Antibody recognition of a bacterial TusA family sulfurtransferase

The antibody Fv studied here covers a surface of a bacterial TusA family sulfurtransferase made up of a helix, the loop that follows it, an exposed strand and part of the C-terminal tail. Hydrophobic side chains lie among charged ones and accessible backbone groups.

Target sequence: MKPKADHYLDLRGIIPPISLLKVTQMFREMKPNEILEILGRDPDTRTDMFKILPDFAYDLIVMEEMEQDASYRVQVKKRTDIRNK

Starting Fv: VH: QVQLVQSGSELKKPGASVRISCKASGYSITDHPMNWVRQAPGQGLEWMGWIYSDAGEPTYAQAFTGRFVFSLDTSVNTAYLQINSLEAGDTAVYYCARRDKGLGRALAYWGQGTLVTVSS VL: QSALTQPPSASGSPGQSVTISCTGTSSEILSFFFLSWYQQHPGSAPKLIIYELSKRPSGVPDRFSGSKSGNTASLTVSGLQAEDEADYYCSSLAVNNRYVFGGGTKLTVL

Predicted starting complex, target first:
């Protein structure tokens, strides 16, 4: 069983700049230990979201591809041990 | 150009301590986590954990909670691995390594390694 | 044992192709999306040769390639040369930003 997420973003059909903005805005607003689930289809957006999120600020807990339509499902958990500076 | 230069080899007796340095150039160690990797003689690579800046606690792999201490000195852009109460089983080469965000999560930059030999 | 399993050895003759496998459990690694391969010659630090399953860093010859089938990733070395004789490690992410390395494969060029 996969963990339930606290927040959900469906990025399928959304252009990459808007997709990345939505990811960064949601991540900034999340509380520590909260999980964001992202459903997307564009592989470049998937790559870019891992570049724009601080790599010390989250744990990646789910990454899967769906066989039916090549969409992907990503879960990131916001870490508790990163101090704000 | 990113470089990681480690301190020289060490010969120690059981019970002593050792501190290995990893001096970074080409970037600030406050910008990227530093990973440590152990390789015992004739054995494979073993991830020990990582440390990120002086703002947070290090992350240690379970086998390395206790006698192994990561630290940073940002004034000299250097990461440290200290091993306390050395045992013969600590004989290994120790590497520092860092990600490049453009290369996924892979460890793109490696120090040359520091051999620690623990013998009576 | 490691969550990533490699055969302890592999061999081939110059000019041929060799494939090294890396098999993982779904419970310990997140995805082969983050799978990397490292080459290590005796006395040297590991060198990254494949990242994100199949991508090569600048400077790595295209005779090194990566792929997967199911829970098994493969490194293929084609046009085998003497300098390819080395140890090869796969690696991937586990949960909580942790890394896992495979046990390593010693590649011998006959």
């Amino acid at each position: 069983m996969k963990p339930k997420a606290d927040h959900y973003l469906d990025l399928r059909g959304i252009i990459p700049p808007i997709s990345l903005l939505k990811v960064t805005q949601m991540f900034r607003e999340m509380k520590p230990n909260e999980i964001l689930e992202i459903l997307g289809r564009d592989p470049d957006t998937r790559t870019d979201m891992f570049k724009i999120l601080p790599d010390f600020a989250y744990d990646l807990i789910v990454m899967e591809e769906m066989e039916q339509d090549a969409s992907y499902r990503v879960q990131v958990k916001k870490r508790t041990d990163i101090r704000n500076k | 150009q990113v470089q990681l230069v480690q301190s020289g080899s060490e010969l120690k007796k059981p019970g002593a301590s050792v501190r290995i340095s990893c001096k970074a150039s080409g970037y600030s160690i406050t910008d990227h986590p530093m990973n440590w990797v152990r390789q015992a003689p004739g054995q494979g690579l073993e991830w020990m954990g990582w440390i990120y800046s002086d703002a947070g606690e290090p992350t240690y792999a379970q086998a390395f909670t206790g006698r192994f201490v990561f630290s940073l000195d940002t004034s000299v852009n250097t990461a440290y691995l200290q091993i306390n109460s050395l045992e013969a089983g600590d004989t290994a080469v120790y590497y520092c390594a860092r990600r490049d965000k453009g290369l996924g999560r892979a460890l793109a930059y490696w120090g040359q390694g520091t051999l620690v030999t623990v013998s009576s | 044992q490691s969550a990533l399993t490699q055969p302890p050895s592999a061999s081939g003759s110059p000019g041929q192709s060799v494939t090294i496998s890396c098999t993982g459990t779904s419970s310990e690694i997140l995805s082969f999306f983050f799978l990397s391969w490292y080459q290590q010659h005796p006395g040297s630090a590991p060198k990254l040769i494949i990242y994100e399953l199949s991508k090569r860093p600048s400077g790595v010859p295209d005779r090194f390639s990566g792929s997967k089938s199911g829970n098994t990733a493969s490194l293929t070395v084609s046009g085998l040369q003497a300098e390819d004789e080395a140890d090869y490690y796969c690696s991937s992410l586990a949960v909580n930003n942790r890394y896992v390395f495979g046990g390593g494969t010693k590649l011998t060029v006959l």

Residues are numbered sequentially along each chain, not by an antibody convention. All structures and effects on binding are computed estimates, untested by experiment.

At the outset, light F33 and F34 rest on a hydrophobic patch formed by target F50, L60 and M63. Heavy R99 pairs with target D55, heavy Y52 lies against target F56, and light N97 hydrogen-bonds to the target strand. This Fv is the first working design.

1. Predicted affinity following heavy P33→A, heavy A55→L and light F34→Y turns out lower. The variant cannot be placed reliably, so its contacts are unknown. Heavy P33 only grazes target D55 and F56, and heavy A55 has no lasting partner. Light F34 sits among target F50, L60 and M63, where a hydroxyl may be hard to bury, but any of the three substitutions could be responsible.

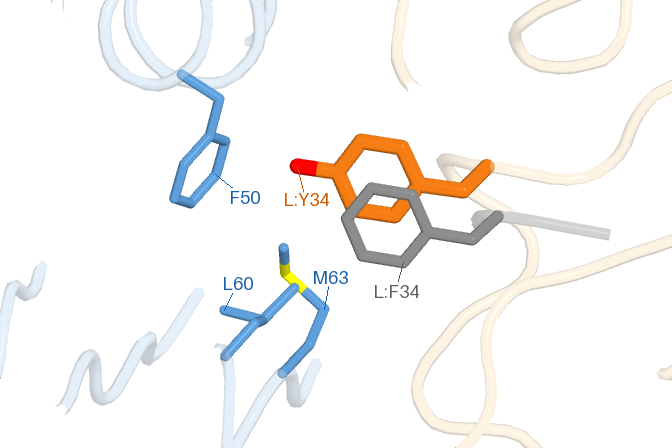
Light F34→Y beside target F50, L60 and M63, with the old side chain in gray, the new in orange and target residues in blue. These views use one predicted model apiece and draw its polar contacts as dashes; the text follows the consensus of the predictions, so the two can differ.

2. For heavy D54→G, the model gives essentially unaltered binding. The aspartate in CDR-H2 brushes target K85, whereas glycine forms a backbone-to-backbone hydrogen bond with target R83. That bond brings no clear benefit, and the substitution is not kept.

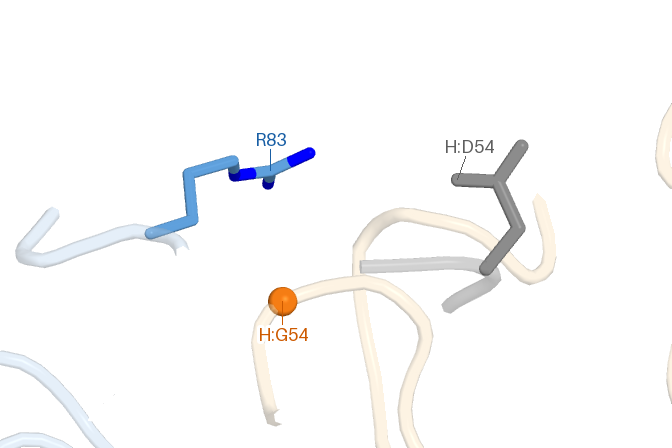
Heavy D54→G near target R83, with the old binder laid onto the new pose.

3. Under heavy K101→W, light S31→Y and light F33→Y, predicted affinity moves downward. No dependable complex emerges. Heavy K101 donates hydrogen bonds to the backbone of target K51 and L53, which a rigid indole is unlikely to reproduce. Both light positions adjoin target M63, so crowding there is also possible.

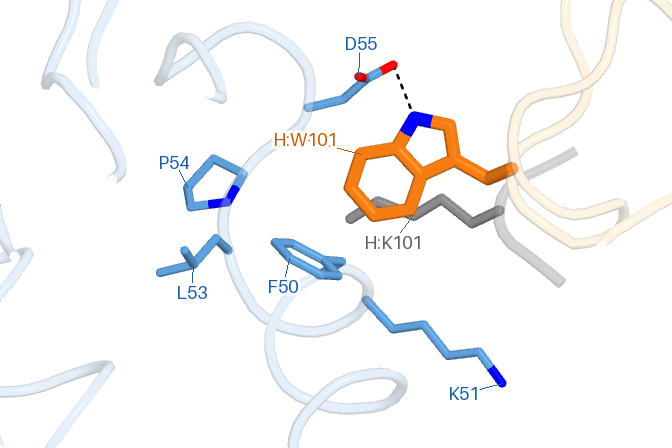
Heavy K101→W with target F50, K51, L53, P54 and D55.

4. With light L30→N and light L53→V, binding is expected to stay about level with the working design. Light position 30 exchanges hydrophobic contact with target L60 for a hydrogen bond to the target I61 backbone, while light position 53 stays clear of the target. Gains and losses appear to balance, and neither substitution is retained.

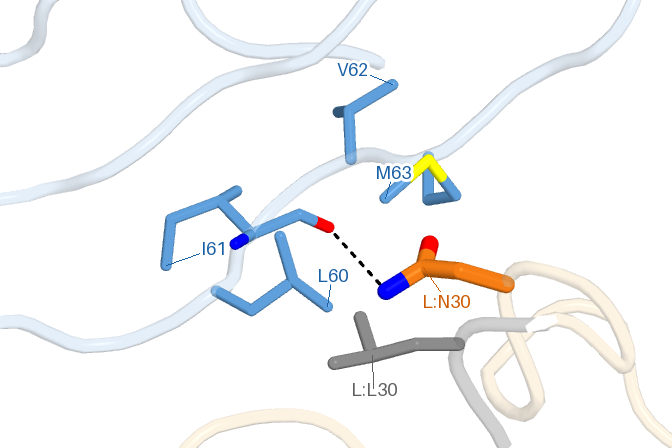
Light L30→N beside target L60, I61, V62 and M63.

5. The next substitution is light N97→K, and the predicted outcome is a decline in binding. The asparagine in CDR-L3 hydrogen-bonds to target D59 and the target Y58 backbone. Lysine might seem a natural partner for D59, yet the variant has no trustworthy binding mode. The reach and geometry of the short amide probably matter more than opposite charge.

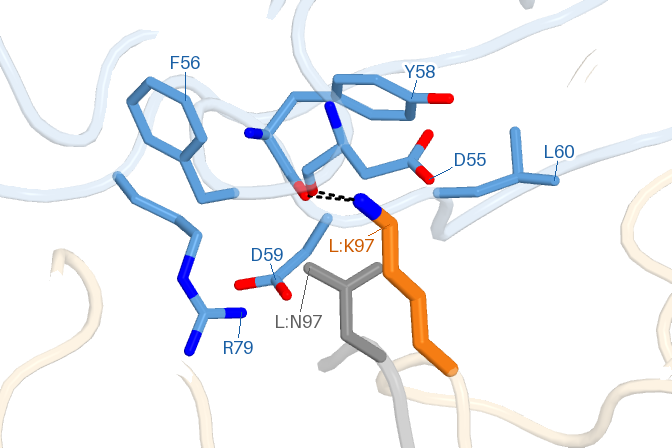
Light N97→K among target D55, F56, Y58, D59, L60 and R79.

6. Computed affinity following heavy D54→G and heavy G102→E turns out higher. Heavy G54 again bonds to the target R83 backbone, and neighboring heavy G56 bonds to that of target D81. In CDR-H3, a position without a partner gains a salt bridge to target K51. Since D54→G alone is neutral, the glutamate probably supplies the gain, by itself or in concert with the glycine. Both enter the working design.

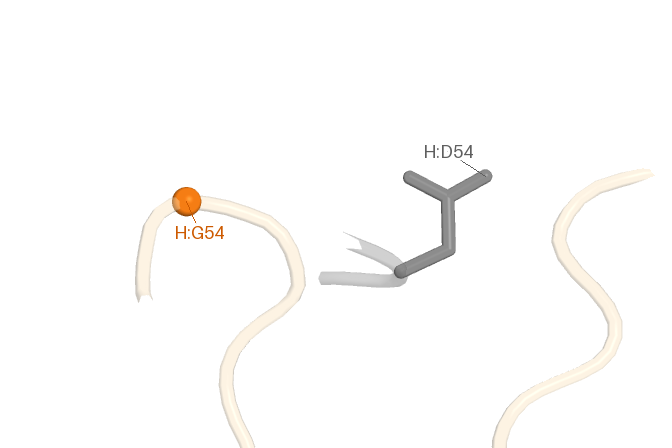
Heavy D54→G, with the old binder laid onto the new pose and no target residue near enough to draw.

7. For heavy S53→A, the model gives improved binding. The serine's backbone hydrogen bond to target R83 disappears, as do the bonds from heavy G54 and G56, and alanine only skims target I82 and R83. However, CDR-H1 now engages: heavy T30 hydrogen-bonds to target R83, heavy D31 forms a salt bridge with it, and heavy H32 bonds to target D55. The benefit seems indirect, arising from a resettling of the loops. Alanine is kept.

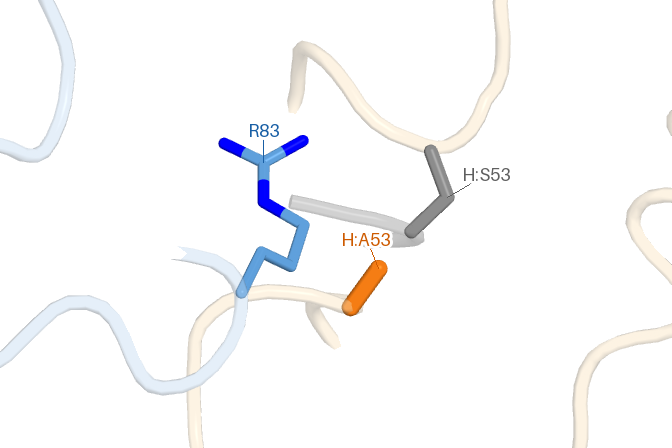
Heavy S53→A beside target R83.

8. Under heavy G54→R and light S31→A, modeled affinity falls. Heavy position 54 shifts its backbone bond from target I82 to R83 and places a positive charge near target K85. Light position 31 loses a hydrogen bond to target E65 and most of its contact with target M63. The three CDR-H1 bonds from round 7 also vanish. Charge repulsion and lost hydrogen bonds may both contribute.

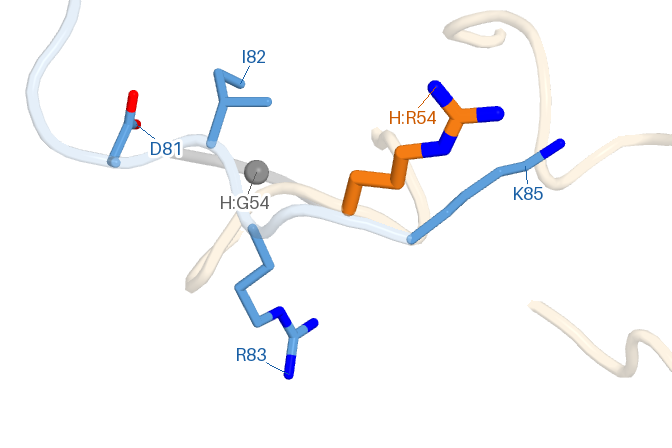
Heavy G54→R with target D81, I82, R83 and K85.

9. With light L30→G and light N96→Y, binding is expected to increase relative to the working design. Glycine gives up the leucine's contact with target L60 and V62. Tyrosine, replacing an asparagine that hardly reaches the strand, lies across target D59 and I61 and forms a backbone-to-backbone bond with target L60. The ring plausibly steadies CDR-L3 against the strand, though the two effects cannot be separated. Both substitutions are carried forward.

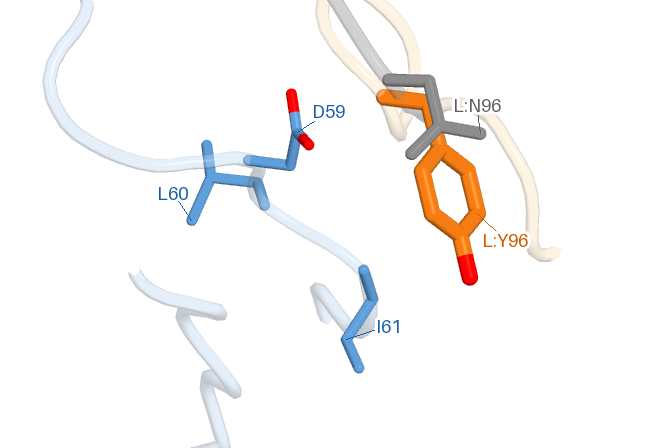
Light N96→Y against target D59, L60 and I61.

10. The binder next receives heavy D31→P, heavy P33→R and heavy A53→S, and the predicted outcome is a steep decline. The model finds no convincing arrangement. Proline cannot maintain the salt bridge to target R83, arginine puts a long charged group where heavy P33 meets target F56, and serine reverses the favorable step of round 7.

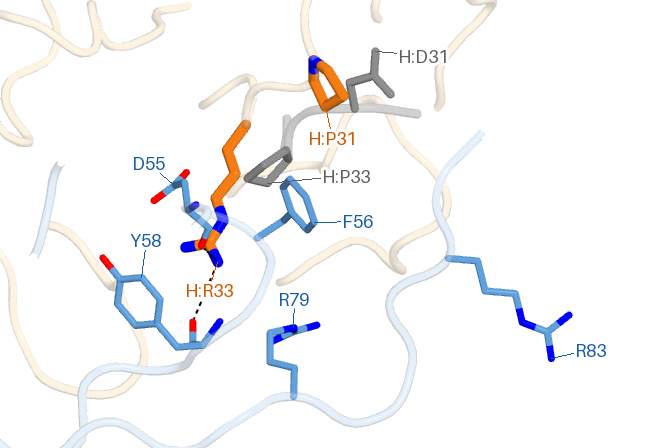
Heavy P33→R and D31→P with target D55, F56, Y58, R79 and R83.

11. Predicted affinity following heavy D31→N and light F33→Y turns out lower. The neutral amide loses the salt bridge to target R83. The tyrosine keeps contact with target R46 and M63, extends to target F50 and hydrogen-bonds to target T47, but light F34 leaves target M63 and heavy R99 loses a bond to the target D55 backbone. The tyrosine's richer contacts evidently do not rescue the pair.

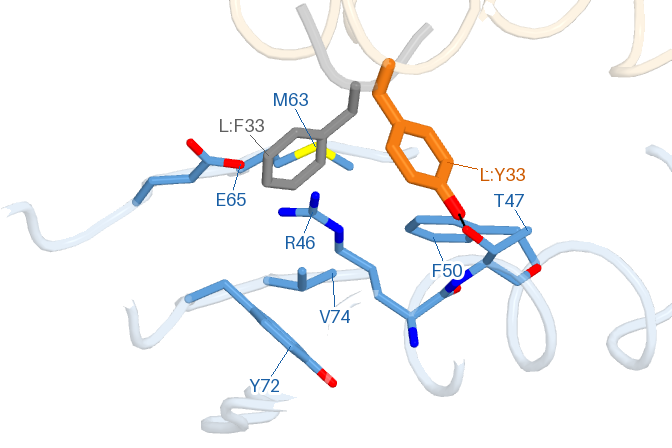
Light F33→Y among target R46, T47, F50, M63, E65, Y72 and V74.

12. For heavy P33→Y, heavy G56→D and light V95→L, the model gives severely impaired binding. Locally little changes: tyrosine still meets target F56, aspartate remains marginal to target I82, and leucine adds target V62 to its contacts with L60 and I61. Heavy W50 and R99, however, both lose target F56. The larger ring may displace them, although the contacts hardly explain so large a drop.

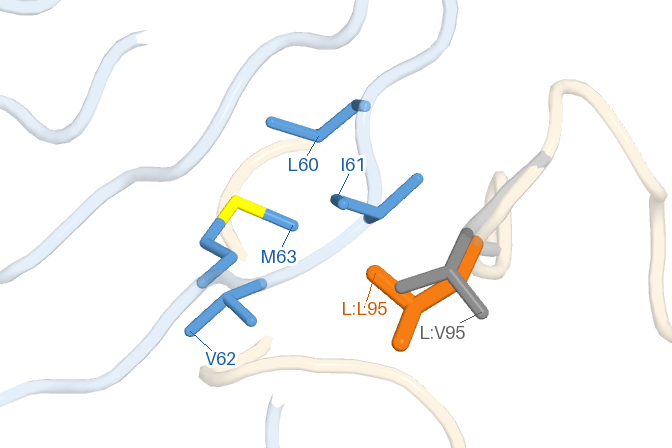
Light V95→L beside target L60, I61, V62 and M63.

13. Under heavy A55→D, heavy R105→H and light I29→L, predicted affinity moves upward. Heavy D55 turns a slight contact into a salt bridge with target R79. Histidine rests against target F50, giving up the arginine's salt bridge to target D55 and hydrogen bonds to target F50 and Y58. Light position 29 loses its faint contact with target M63, while light F33 gains target T47 and F50. The new ion pair and fuller coverage of F50 may outweigh the losses, which include the heavy D31 salt bridge. All three substitutions join the working design.

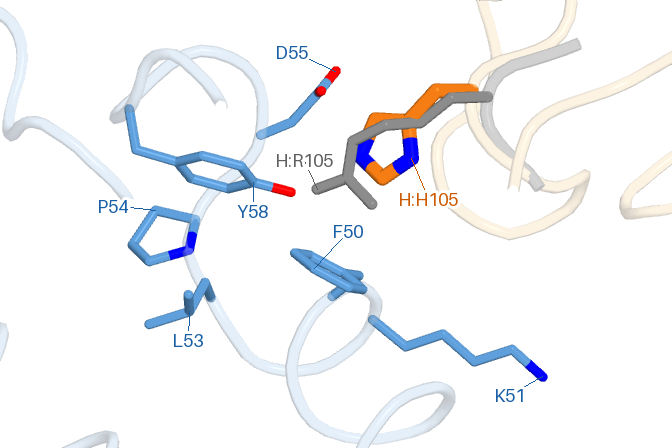
Heavy R105→H with target F50, K51, L53, P54, D55 and Y58.

14. With heavy K101→M and light N97→G, binding is expected to decrease sharply. Methionine still lies along target K51 and D55 but has no amino group to bond to the backbone of target K51 and L53. Glycine abandons target F56, Y58 and D59. Heavy H105 and light F33 also release target F50. Two polar anchors are removed at once, so their shares of the loss are unknown.

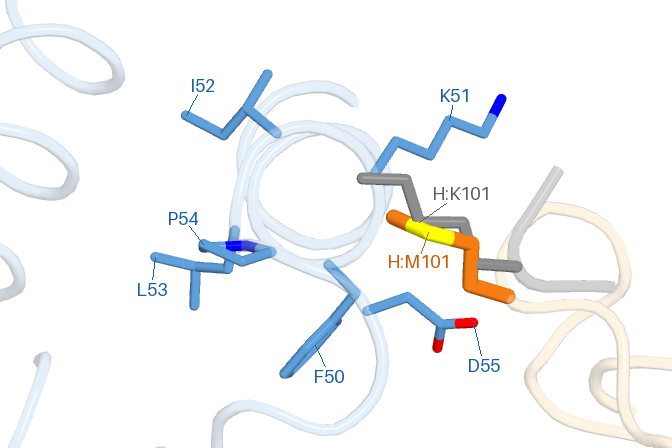
Heavy K101→M with target F50, K51, I52, L53, P54 and D55.

15. The substitution is now heavy W50→I, and the predicted outcome is weaker binding. The indole contacts target F56, whereas isoleucine makes no lasting contact. The binder shifts, separating heavy P33 from target F56 and breaking the bonds of heavy Y52 and G54 to the target tail. Heavy D31 regains target R83, but the broad aromatic face appears necessary to hold the original orientation.

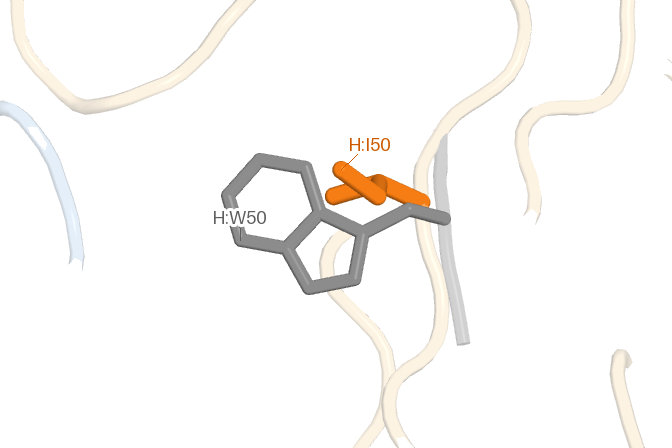
Heavy W50→I, with the old binder laid onto the new pose and no target residue within drawing distance.

16. Computed affinity following heavy P33→E, heavy Y52→E and heavy R99→F turns out lower. Heavy E33 and F99 still touch target F56, but heavy E52 trades that contact and a hydrogen bond to target R83 for a salt bridge with target R79, which heavy D55 loses. Phenylalanine cannot pair with target D55, although heavy K101 takes over that role. Ion pairs thus seem merely reassigned while other contacts are sacrificed.

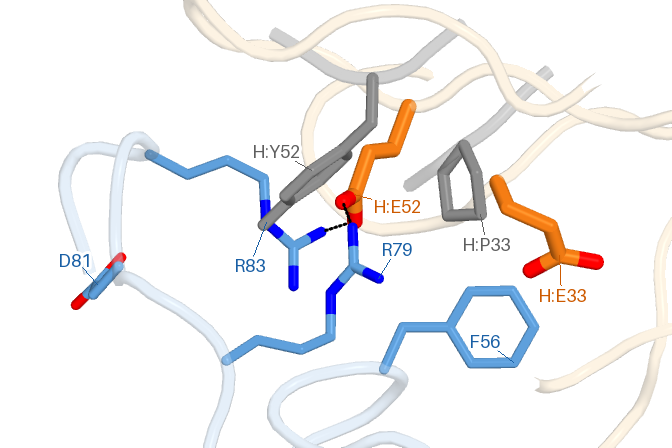
Heavy Y52→E and P33→E with target F56, R79, D81 and R83.

The best design overall is that of round 13, with a confidently modeled interface and far stronger predicted binding than the start. It carries heavy S53→A, D54→G, A55→D, G102→E and R105→H, with light I29→L, L30→G and N96→Y.

Final Fv: VH: QVQLVQSGSELKKPGASVRISCKASGYSITDHPMNWVRQAPGQGLEWMGWIYAGDGEPTYAQAFTGRFVFSLDTSVNTAYLQINSLEAGDTAVYYCARRDKELGHALAYWGQGTLVTVSS VL: QSALTQPPSASGSPGQSVTISCTGTSSELGSFFFLSWYQQHPGSAPKLIIYELSKRPSGVPDRFSGSKSGNTASLTVSGLQAEDEADYYCSSLAVYNRYVFGGGTKLTVL

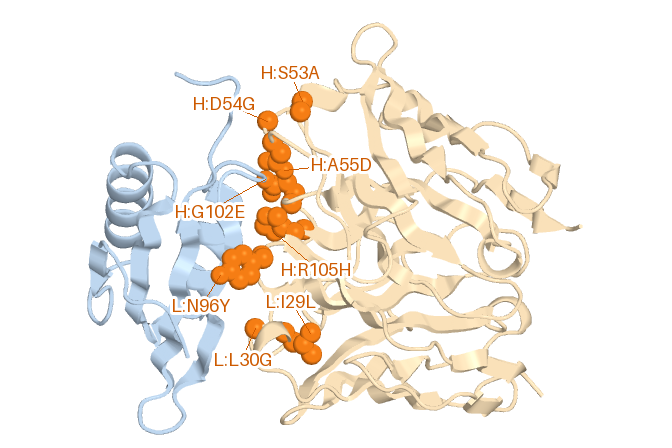
The whole final complex, with the target in pale blue, the binder in pale orange and side chains that differ from the start as orange spheres.

The predictions favor a binder that encloses target F56 with heavy P33, W50 and Y52, and covers the target's F50 patch with rings at light 33, light 34 and heavy 105. Along the target strand, they favor valine at light 95, tyrosine at light 96 and the hydrogen-bonding asparagine at light 97. Charges are best placed precisely: arginine at heavy 99 for target D55, lysine at heavy 101 for the backbone of target K51 and L53, and aspartate at heavy 55 for target R79. Glutamate at heavy 102 is also favored, although its salt bridge is not evident in the final model. Small residues suit heavy 53 and 54 beside the target tail.

The clearest things to avoid, each predicted to weaken binding on its own, are lysine at light 97 and isoleucine at heavy 50. Replacing heavy P33 or K101, adding a hydroxyl to light F33 or F34, and placing positive charge near target K85 also accompany predicted losses, though only in combination with other substitutions.